Mutations at the interface of a helical minibinder and hemerythrin

A methionine, long, flexible and nonpolar, stands out among the many charged residues on a helical face of the target, a hemerythrin from an unclassified Hyphomonas. A 65-residue minibinder is varied against this protein, with each candidate built on the running best and compared with it. Nothing here is measured experimentally: all structures and binding effects are computational predictions.

Target sequence: MPSIYETLKKDHDSHRDLLAQLAETEGDSSKRRKLWKEFYYDVGGHAAAEEETFYAPLMKGEEGQPKGRHSVAEHKELDDIIQELNEMDMSSPGWLTRFKTLRHDYEHHIDEEETEIFPVAKDVIGPDKDGSIGEAFLERKQREMKLVDQKAEEALEE

Starting binder sequence: SLDELIEYFKYDLSSLVELFKDIKDEITSPKELYYFLEFFIYIYDRIVERFRRRLKREIRRERRR

A model of the two together, with the target as the first chain:
Amino acid sequence: MPSIYETLKKDHDSHRDLLAQLAETEGDSSKRRKLWKEFYYDVGGHAAAEEETFYAPLMKGEEGQPKGRHSVAEHKELDDIIQELNEMDMSSPGWLTRFKTLRHDYEHHIDEEETEIFPVAKDVIGPDKDGSIGEAFLERKQREMKLVDQKAEEALEE
Amino acid sequence: SLDELIEYFKYDLSSLVELFKDIKDEITSPKELYYFLEFFIYIYDRIVERFRRRLKREIRRERRR
């Protein structure tokens, strides 16, 4: 049974790959739109599930609280950029420039999670709950992604 | 649908209640409670913002139909 750390790392690696592919798109708005939608839905579900199942237990004491607050604040900042990109004209010259800012900030964020937050979380949470938190994360992520009505969102995008 | 949006919101709110229940017995000082409350407020705000955003999309969908 994969731990929460293996589970989060797997998502992070998938996101790194999607962001790398997005950075290589040039004038192929169909491919860019498809990759962006895949990243957009996945990272949204990931962040919500992570906050509610992984970061919540870190608030148990002084060791985890500062990093948990910092990381959730970064989630808000990243989400603001993501929503801006989702509403921009993807063919505009500014889209790719803003996307590169998102990629840099997001990859820095997940690197920080893996190198600085995971060790603290292992100390605070302990090994007995690693598997059950991983299961809770996947269930929560799947529920949130299922609540996204892709057909209705496509209609709104025109 | 609206029913799905409401169920999503209810699930998120119930998760906050479970979070509080899970942690309350481990909070041993006013300082720890203060930091937990700050985090709780952040999570609540993010839940409300996600619901607000999906609700705006539902309103736009109704206008276009």

The starting binder has no reliably predicted placement on the target. In the first candidate, Y42->T/R53->N, within the binder's second helix, is predicted to have a neutral influence on binding. The new T42 rests against target V72, while N53 only grazes target D79 and Q83. There are no dependable earlier contacts to compare these with, and the starting design remains the running best.

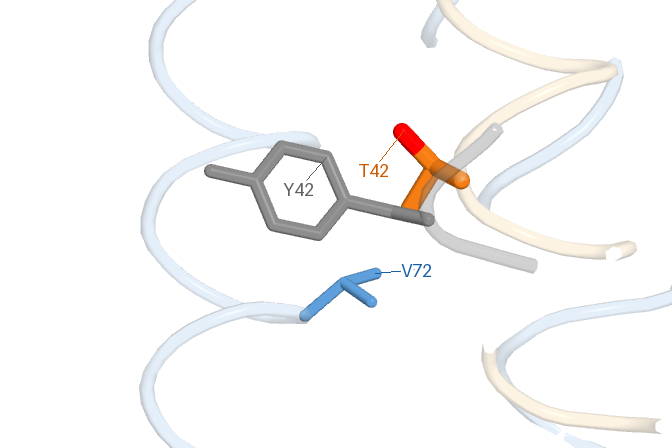
Y42->T beside target V72, with the old side chain in gray, the new one in orange and the target in blue. Only one of the repeated predictions is pictured each time, with dashes for its possible hydrogen bonds; the text counts only contacts that most of the models share.

The R46->Y mutant is expected to bind the target less avidly than the running best. An aromatic ring replaces a positive charge on the second helix, but neither version settles into a trustworthy position, so contacts cannot explain the decline. R46 stays.

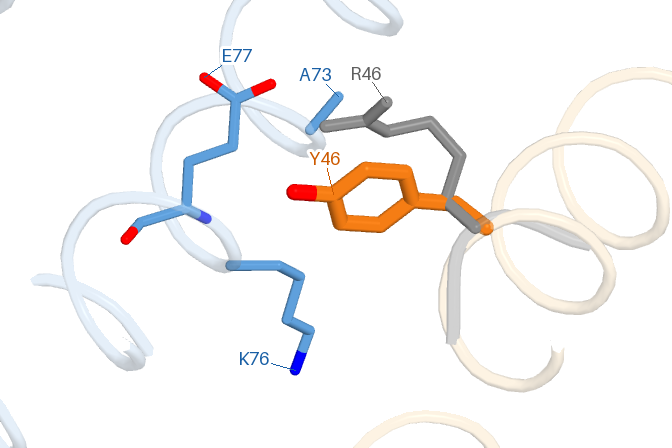
R46->Y with target A73, K76 and E77, the old binder superimposed on the new pose.

Our model suggests that Y35->G enhances recognition of the target. The binder now adopts a defined pose, in which G35, on the second helix, lightly brushes target M59, Q65 and R69. Glycine has no side chain to offer and usually destabilizes a helix, so the likely benefit is room: the bulky tyrosine may have kept the two surfaces from meeting. This candidate becomes the running best.

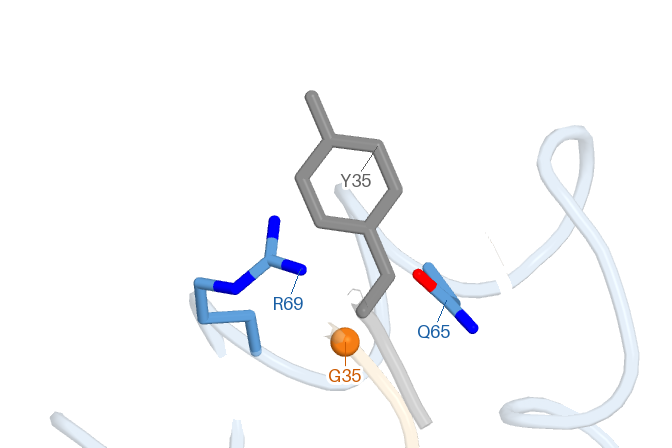
Y35->G with target Q65 and R69.

R53->Y probably impairs binding, according to the prediction. In the running best, R53 on the second helix forms a salt bridge with target D79 and lies against target Q83, whereas tyrosine finds no lasting partner. The salt bridges from binder R46 to target D79 and from binder R50 to target E52 also disappear. A neutral ring appears to be a poor substitute for a cation beside this acidic patch, and the mutation is dropped.

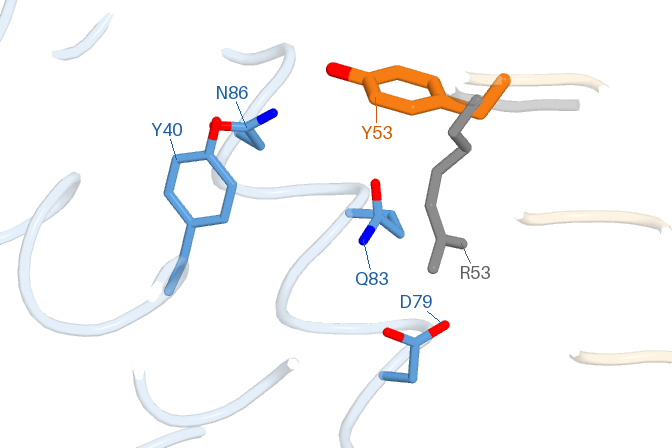
R53->Y with target Y40, D79, Q83 and N86.

In terms of predicted binding, R53->A makes the binder inferior to the running best. Alanine is too short to reach target D79 or Q83, and binder D12 now sits near the like charge of target E52. Since a small and a large neutral replacement both fall short, the lost charge pair is a more plausible cause than crowding. R53 is retained.

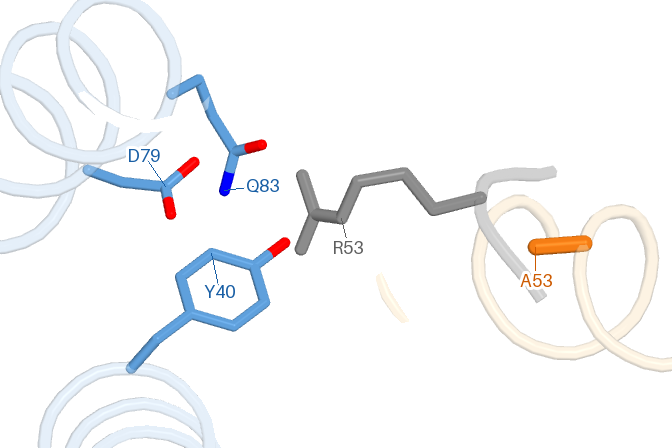
R53->A with target Y40, D79 and Q83.

F39->L, within the binding region of the second helix, is predicted to favor binding. Phenylalanine lies against target Y55, A56 and M59; leucine keeps M59 but otherwise meets target L58, G68 and R69, and the pose shifts. Binder L19 and I23, on the first helix, now also close around target M59. Binder E26 gives up its salt bridge to target K60, and binder D12 trades one acidic neighbor on the target, E144, for another, E52. The smaller side chain may fit better beside target G68, allowing both helices to bury the methionine. The mutation is carried forward with G35.

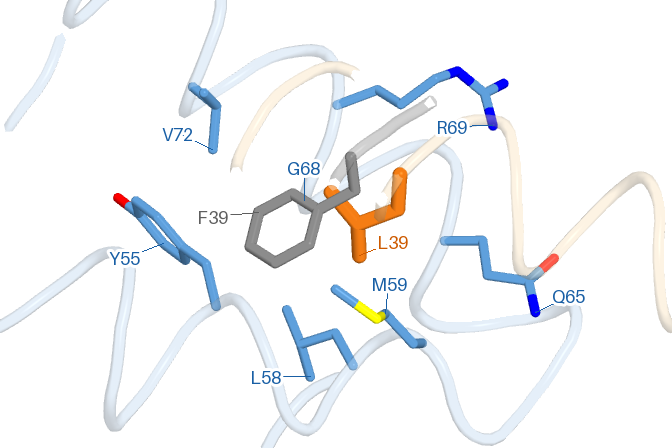
F39->L with target Y55, L58, M59, Q65, G68, R69 and V72.

The Y8->E/F36->S mutant is expected to bind far less avidly than the running best. Beforehand, Y8 on the first helix leans on target R143 and L147, and F36 on the second covers target M59. Afterward, the binder can no longer be placed with confidence. Exchanging both rings for smaller polar groups presumably strips away useful packing, although the share due to each is unknown. Neither is kept.

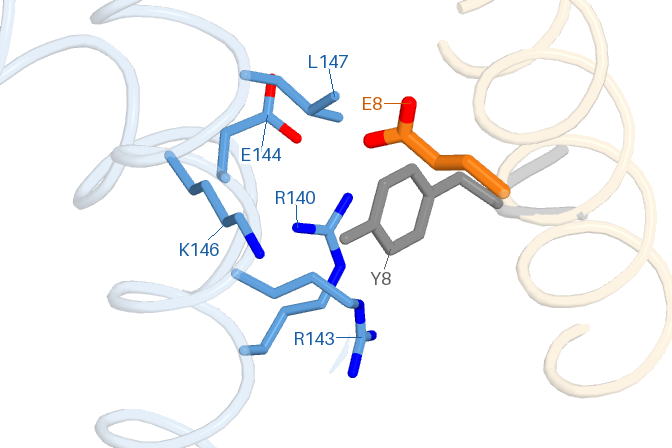
Y8->E with target R140, R143, E144, K146 and L147, the variant superimposed on the earlier pose.

Our model suggests that I23->T/I47->L hinders recognition of the target. Binder I23 contacts target M59 and K60, and the more polar threonine keeps only K60. On the second helix, I47 sits against target E52, which the differently branched leucine scarcely reaches. Looser packing at either position could account for the result, and the pair is discarded.

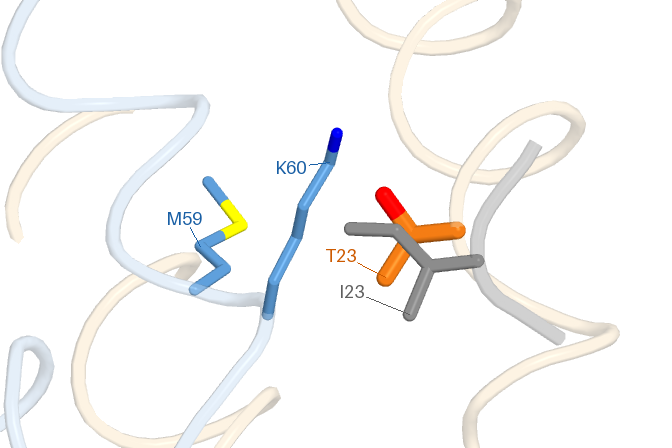
I23->T with target M59 and K60.

I23->A probably makes no difference to modelled binding. Alanine loses target M59 and only skims K60, while the contact of binder L19 with target M59 and the salt bridge from binder E38 to target R69 also lapse. These losses seem to cost little. That tolerance hints that the preceding decline comes from L47 or from threonine's polarity, though neither is tested alone. The running best keeps I23.

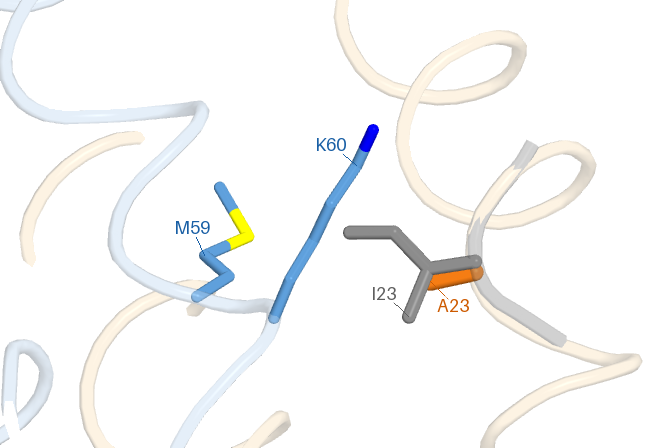
I23->A with target M59 and K60.

For binding the target, Y11->W is computed to leave the binder inferior to the running best. Tyrosine on the first helix rests on target R143, and the larger tryptophan extends to R140 as well. The surrounding charges rearrange: binder R50 gains a salt bridge to target E52 but replaces binder R54 near the like-charged target R140, and binder D12 approaches target E144. Repulsion may outweigh the broader packing, but these mixed changes give no clear explanation. Y11 stays.

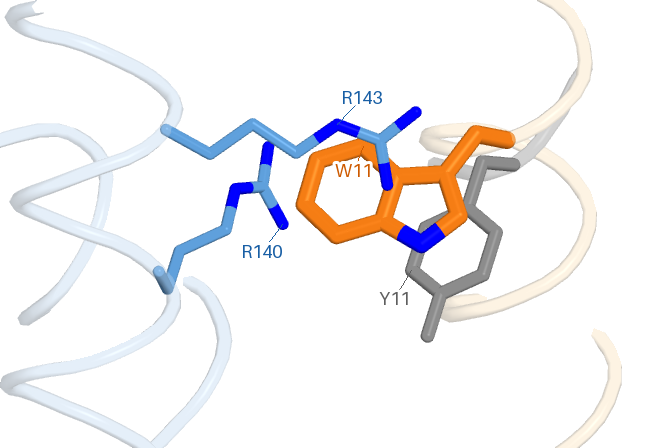
Y11->W with target R140 and R143.

G35->N/R57->E, at widely separated points on the second helix, is predicted to disfavor binding. Glycine grazes target Q65, and asparagine adds only a glancing contact with target R69, whose salt bridge to binder E38 is lost. Glutamate removes the repulsion between binder R57 and target K151, but it gives up most of the packing there and forms no salt bridge. Either crowding at position 35 or the charge reversal could be responsible, and both mutations are set aside.

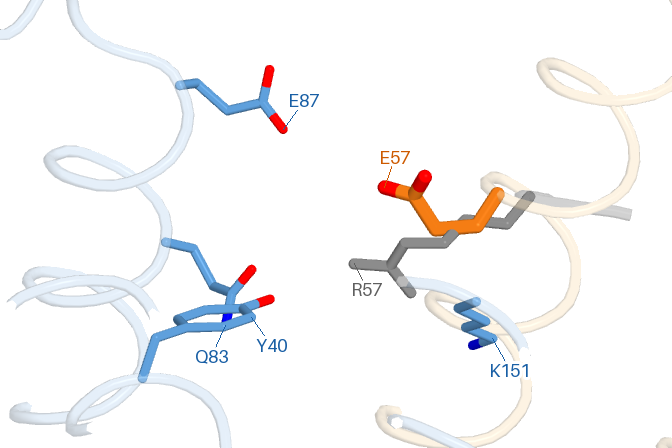
R57->E with target Y40, Q83, E87 and K151.

The I43->K mutant should, by prediction, bind much less avidly than the running best. Isoleucine, on the second helix, sits on the nonpolar patch formed by target Y55, A56 and M59. Lysine instead pairs with target E51 and E52, and the pose shifts, separating binder Y8 from target R143 and breaking the salt bridge from binder D12 to target R140. The new charge pairs apparently cannot repay the loss of hydrophobic packing at the center of the interface. I43 is retained.

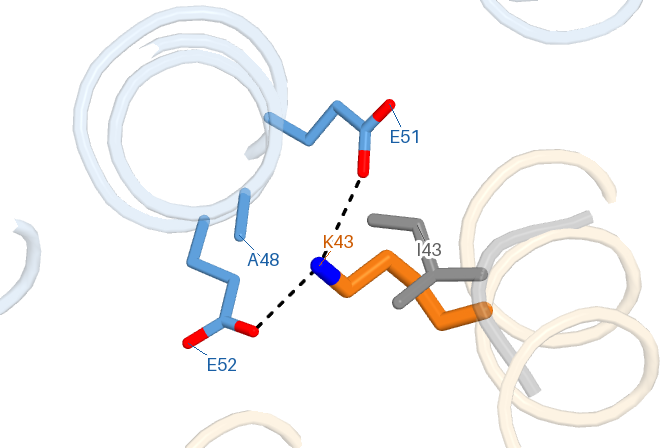
I43->K with target A48, E51 and E52, the old binder superimposed on the new pose.

Our model suggests that Y8->N/F36->R enhances recognition of the target. Where tyrosine lies against target R143 and L147, asparagine hydrogen-bonds to R143 and still touches L147. Arginine takes over phenylalanine's contact with target M59, plausibly through its long aliphatic stem. Binder E38 loses its salt bridge to target R69, and binder Y42 leaves target A73. Unlike the glutamate and serine tried at the same positions, this pair preserves contact with the original partners, which may explain the difference. Neither mutation can be credited alone, and both enter the running best.

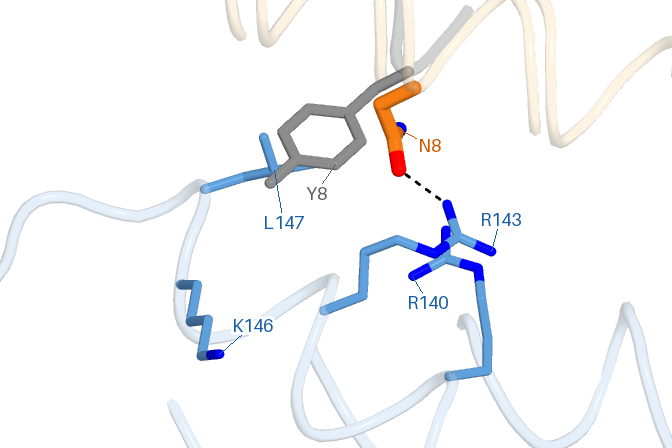
Y8->N with target R140, R143, K146 and L147.

Y42->L probably leaves predicted binding unchanged. Leucine lies against target R69 and V72 just as tyrosine does, suggesting that the ring and hydroxyl are dispensable here. Nearby, binder R36 gains a hydrogen bond to the backbone of target M59, while binder R46 loses contact with target V72. With no net advantage, Y42 stays.

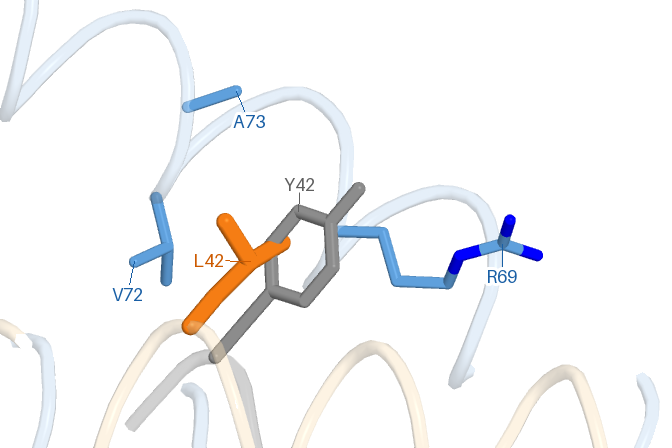
Y42->L with target R69, V72 and A73.

In terms of modelled binding, L19->I puts the binder on par with the running best. Leucine on the first helix spans target A56, P57, M59 and K60, and its isomer keeps all but K60. New hydrogen bonds link the backbone of binder G35 to target R69, and binder R36 to the backbone of target K60, without evident benefit. Either aliphatic side chain seems to cover this patch adequately, and L19 is kept.

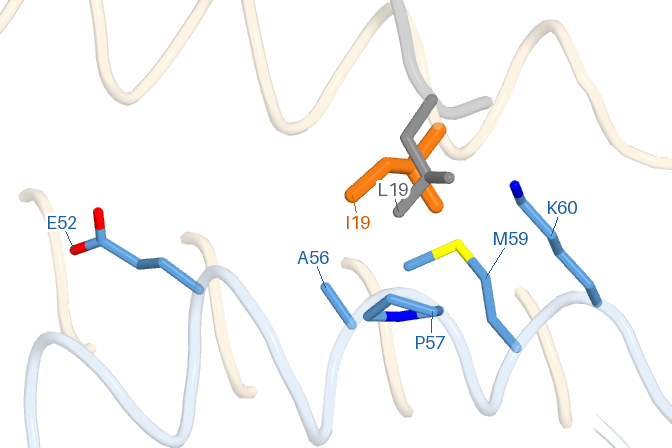
L19->I with target E52, A56, P57, M59 and K60.

I43->P, in the middle of the binding region, is predicted to disfavor binding strongly. In the running best, isoleucine presses against target Y55 and A56; with proline, no dependable pose remains. Proline lacks the amide hydrogen that a helix needs for backbone bonding, so it probably distorts the second helix in addition to removing this packing. The mutation is not adopted.

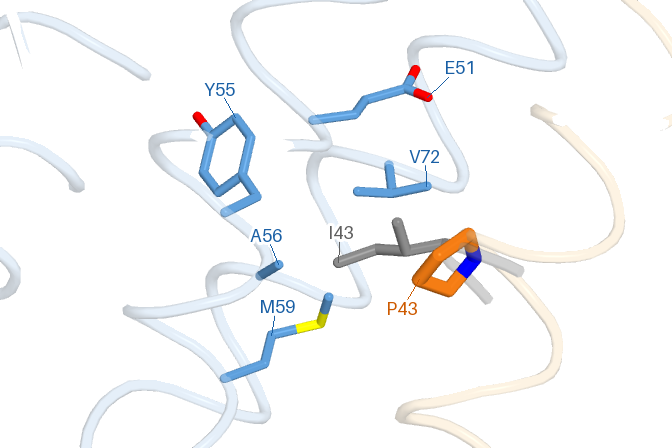
I43->P with target E51, Y55, A56, M59 and V72.

The I43->L/R50->V mutant is expected to bind far less avidly than the running best. Before the change, I43 meets target Y55 and A56, while R50 lies along target A48 and forms a salt bridge with E51. The mutant has no credible placement. Leucine preserves hydrophobicity but alters shape, and valine removes both reach and charge. Either could matter, so this candidate does not show that leucine alone is unacceptable. The running best is unchanged.

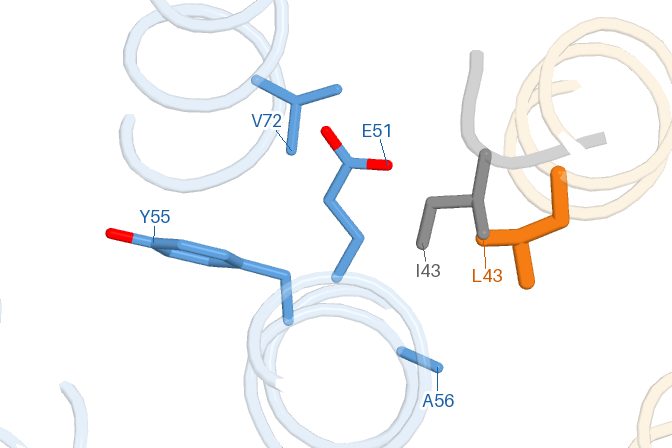
I43->L with target E51, Y55, A56 and V72.

Our model suggests that E38->D/I47->K greatly hinders recognition of the target. Aspartate forms a salt bridge with target R69, which E38 hardly reaches in the running best. Lysine replaces isoleucine's packing against target E52 with a salt bridge, but also brings its charge close to target R140. On the first helix, binder N8 loses its hydrogen bond and binder D12 its salt bridge to target R143, and D12 nears the like charge of target E144. The lysine may upset this cluster of mixed charges, although its effect is not isolated. The pair is discarded.

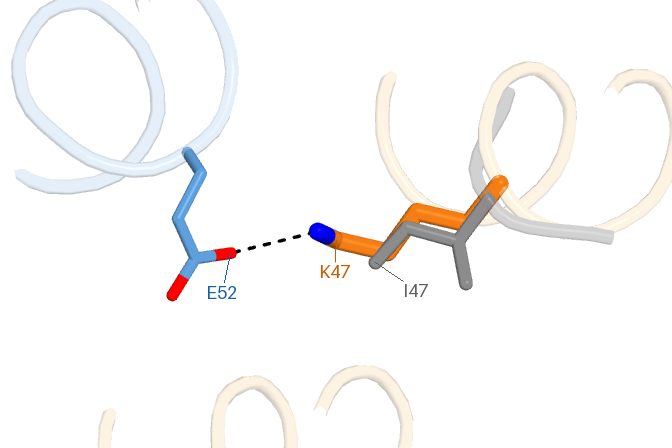
I47->K with target E52.

The best design overall carries Y8->N/Y35->G/F36->R/F39->L. It is predicted to bind far better than the starting binder, and its interface is modelled with confidence.

Final binder sequence: SLDELIENFKYDLSSLVELFKDIKDEITSPKELYGRLELFIYIYDRIVERFRRRLKREIRRERRR

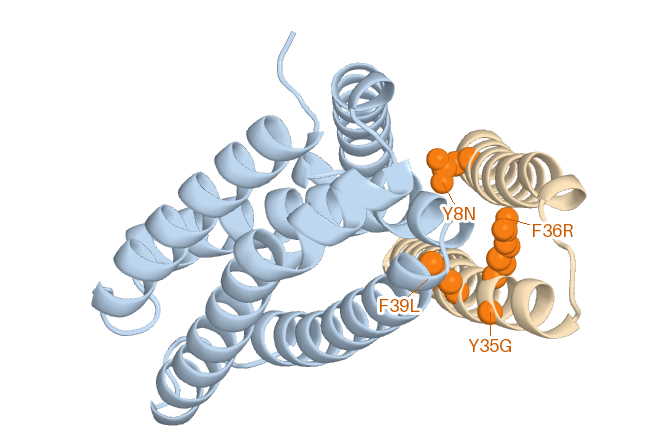
The final complex, with the target in pale blue, the binder in pale orange and the side chains that differ from the start as orange spheres.

The predictions favor a binder with a nonpolar center covering target Y55, A56, L58 and M59. They prefer isoleucine at binder position 43 and leucine over phenylalanine at 39, supported by F40 and by leucine or isoleucine at 19. Glycine is favored at position 35, apparently to leave room near target Q65 and R69. Binder position 42 accepts tyrosine or leucine, and 23 tolerates alanine. Asparagine at 8 and arginine at 36 are favored as a pair, engaging target R143 and M59 respectively.

Around this center, the predictions favor long basic side chains facing the target's acidic residues. The clearest case is binder R53 against target D79, with binder R46 reaching target E51 and D79, and binder R50 also pairing with E51. Binder D12 supplies the opposite charge for target R140 and R143. The predictions argue against lysine or proline at binder position 43, loss of the charge at 53, tyrosine at 46 and tryptophan at 11, and, less certainly, against replacing I47, which is only changed alongside other positions. Added salt bridges bring no predicted gain in the candidates where they displace nonpolar packing.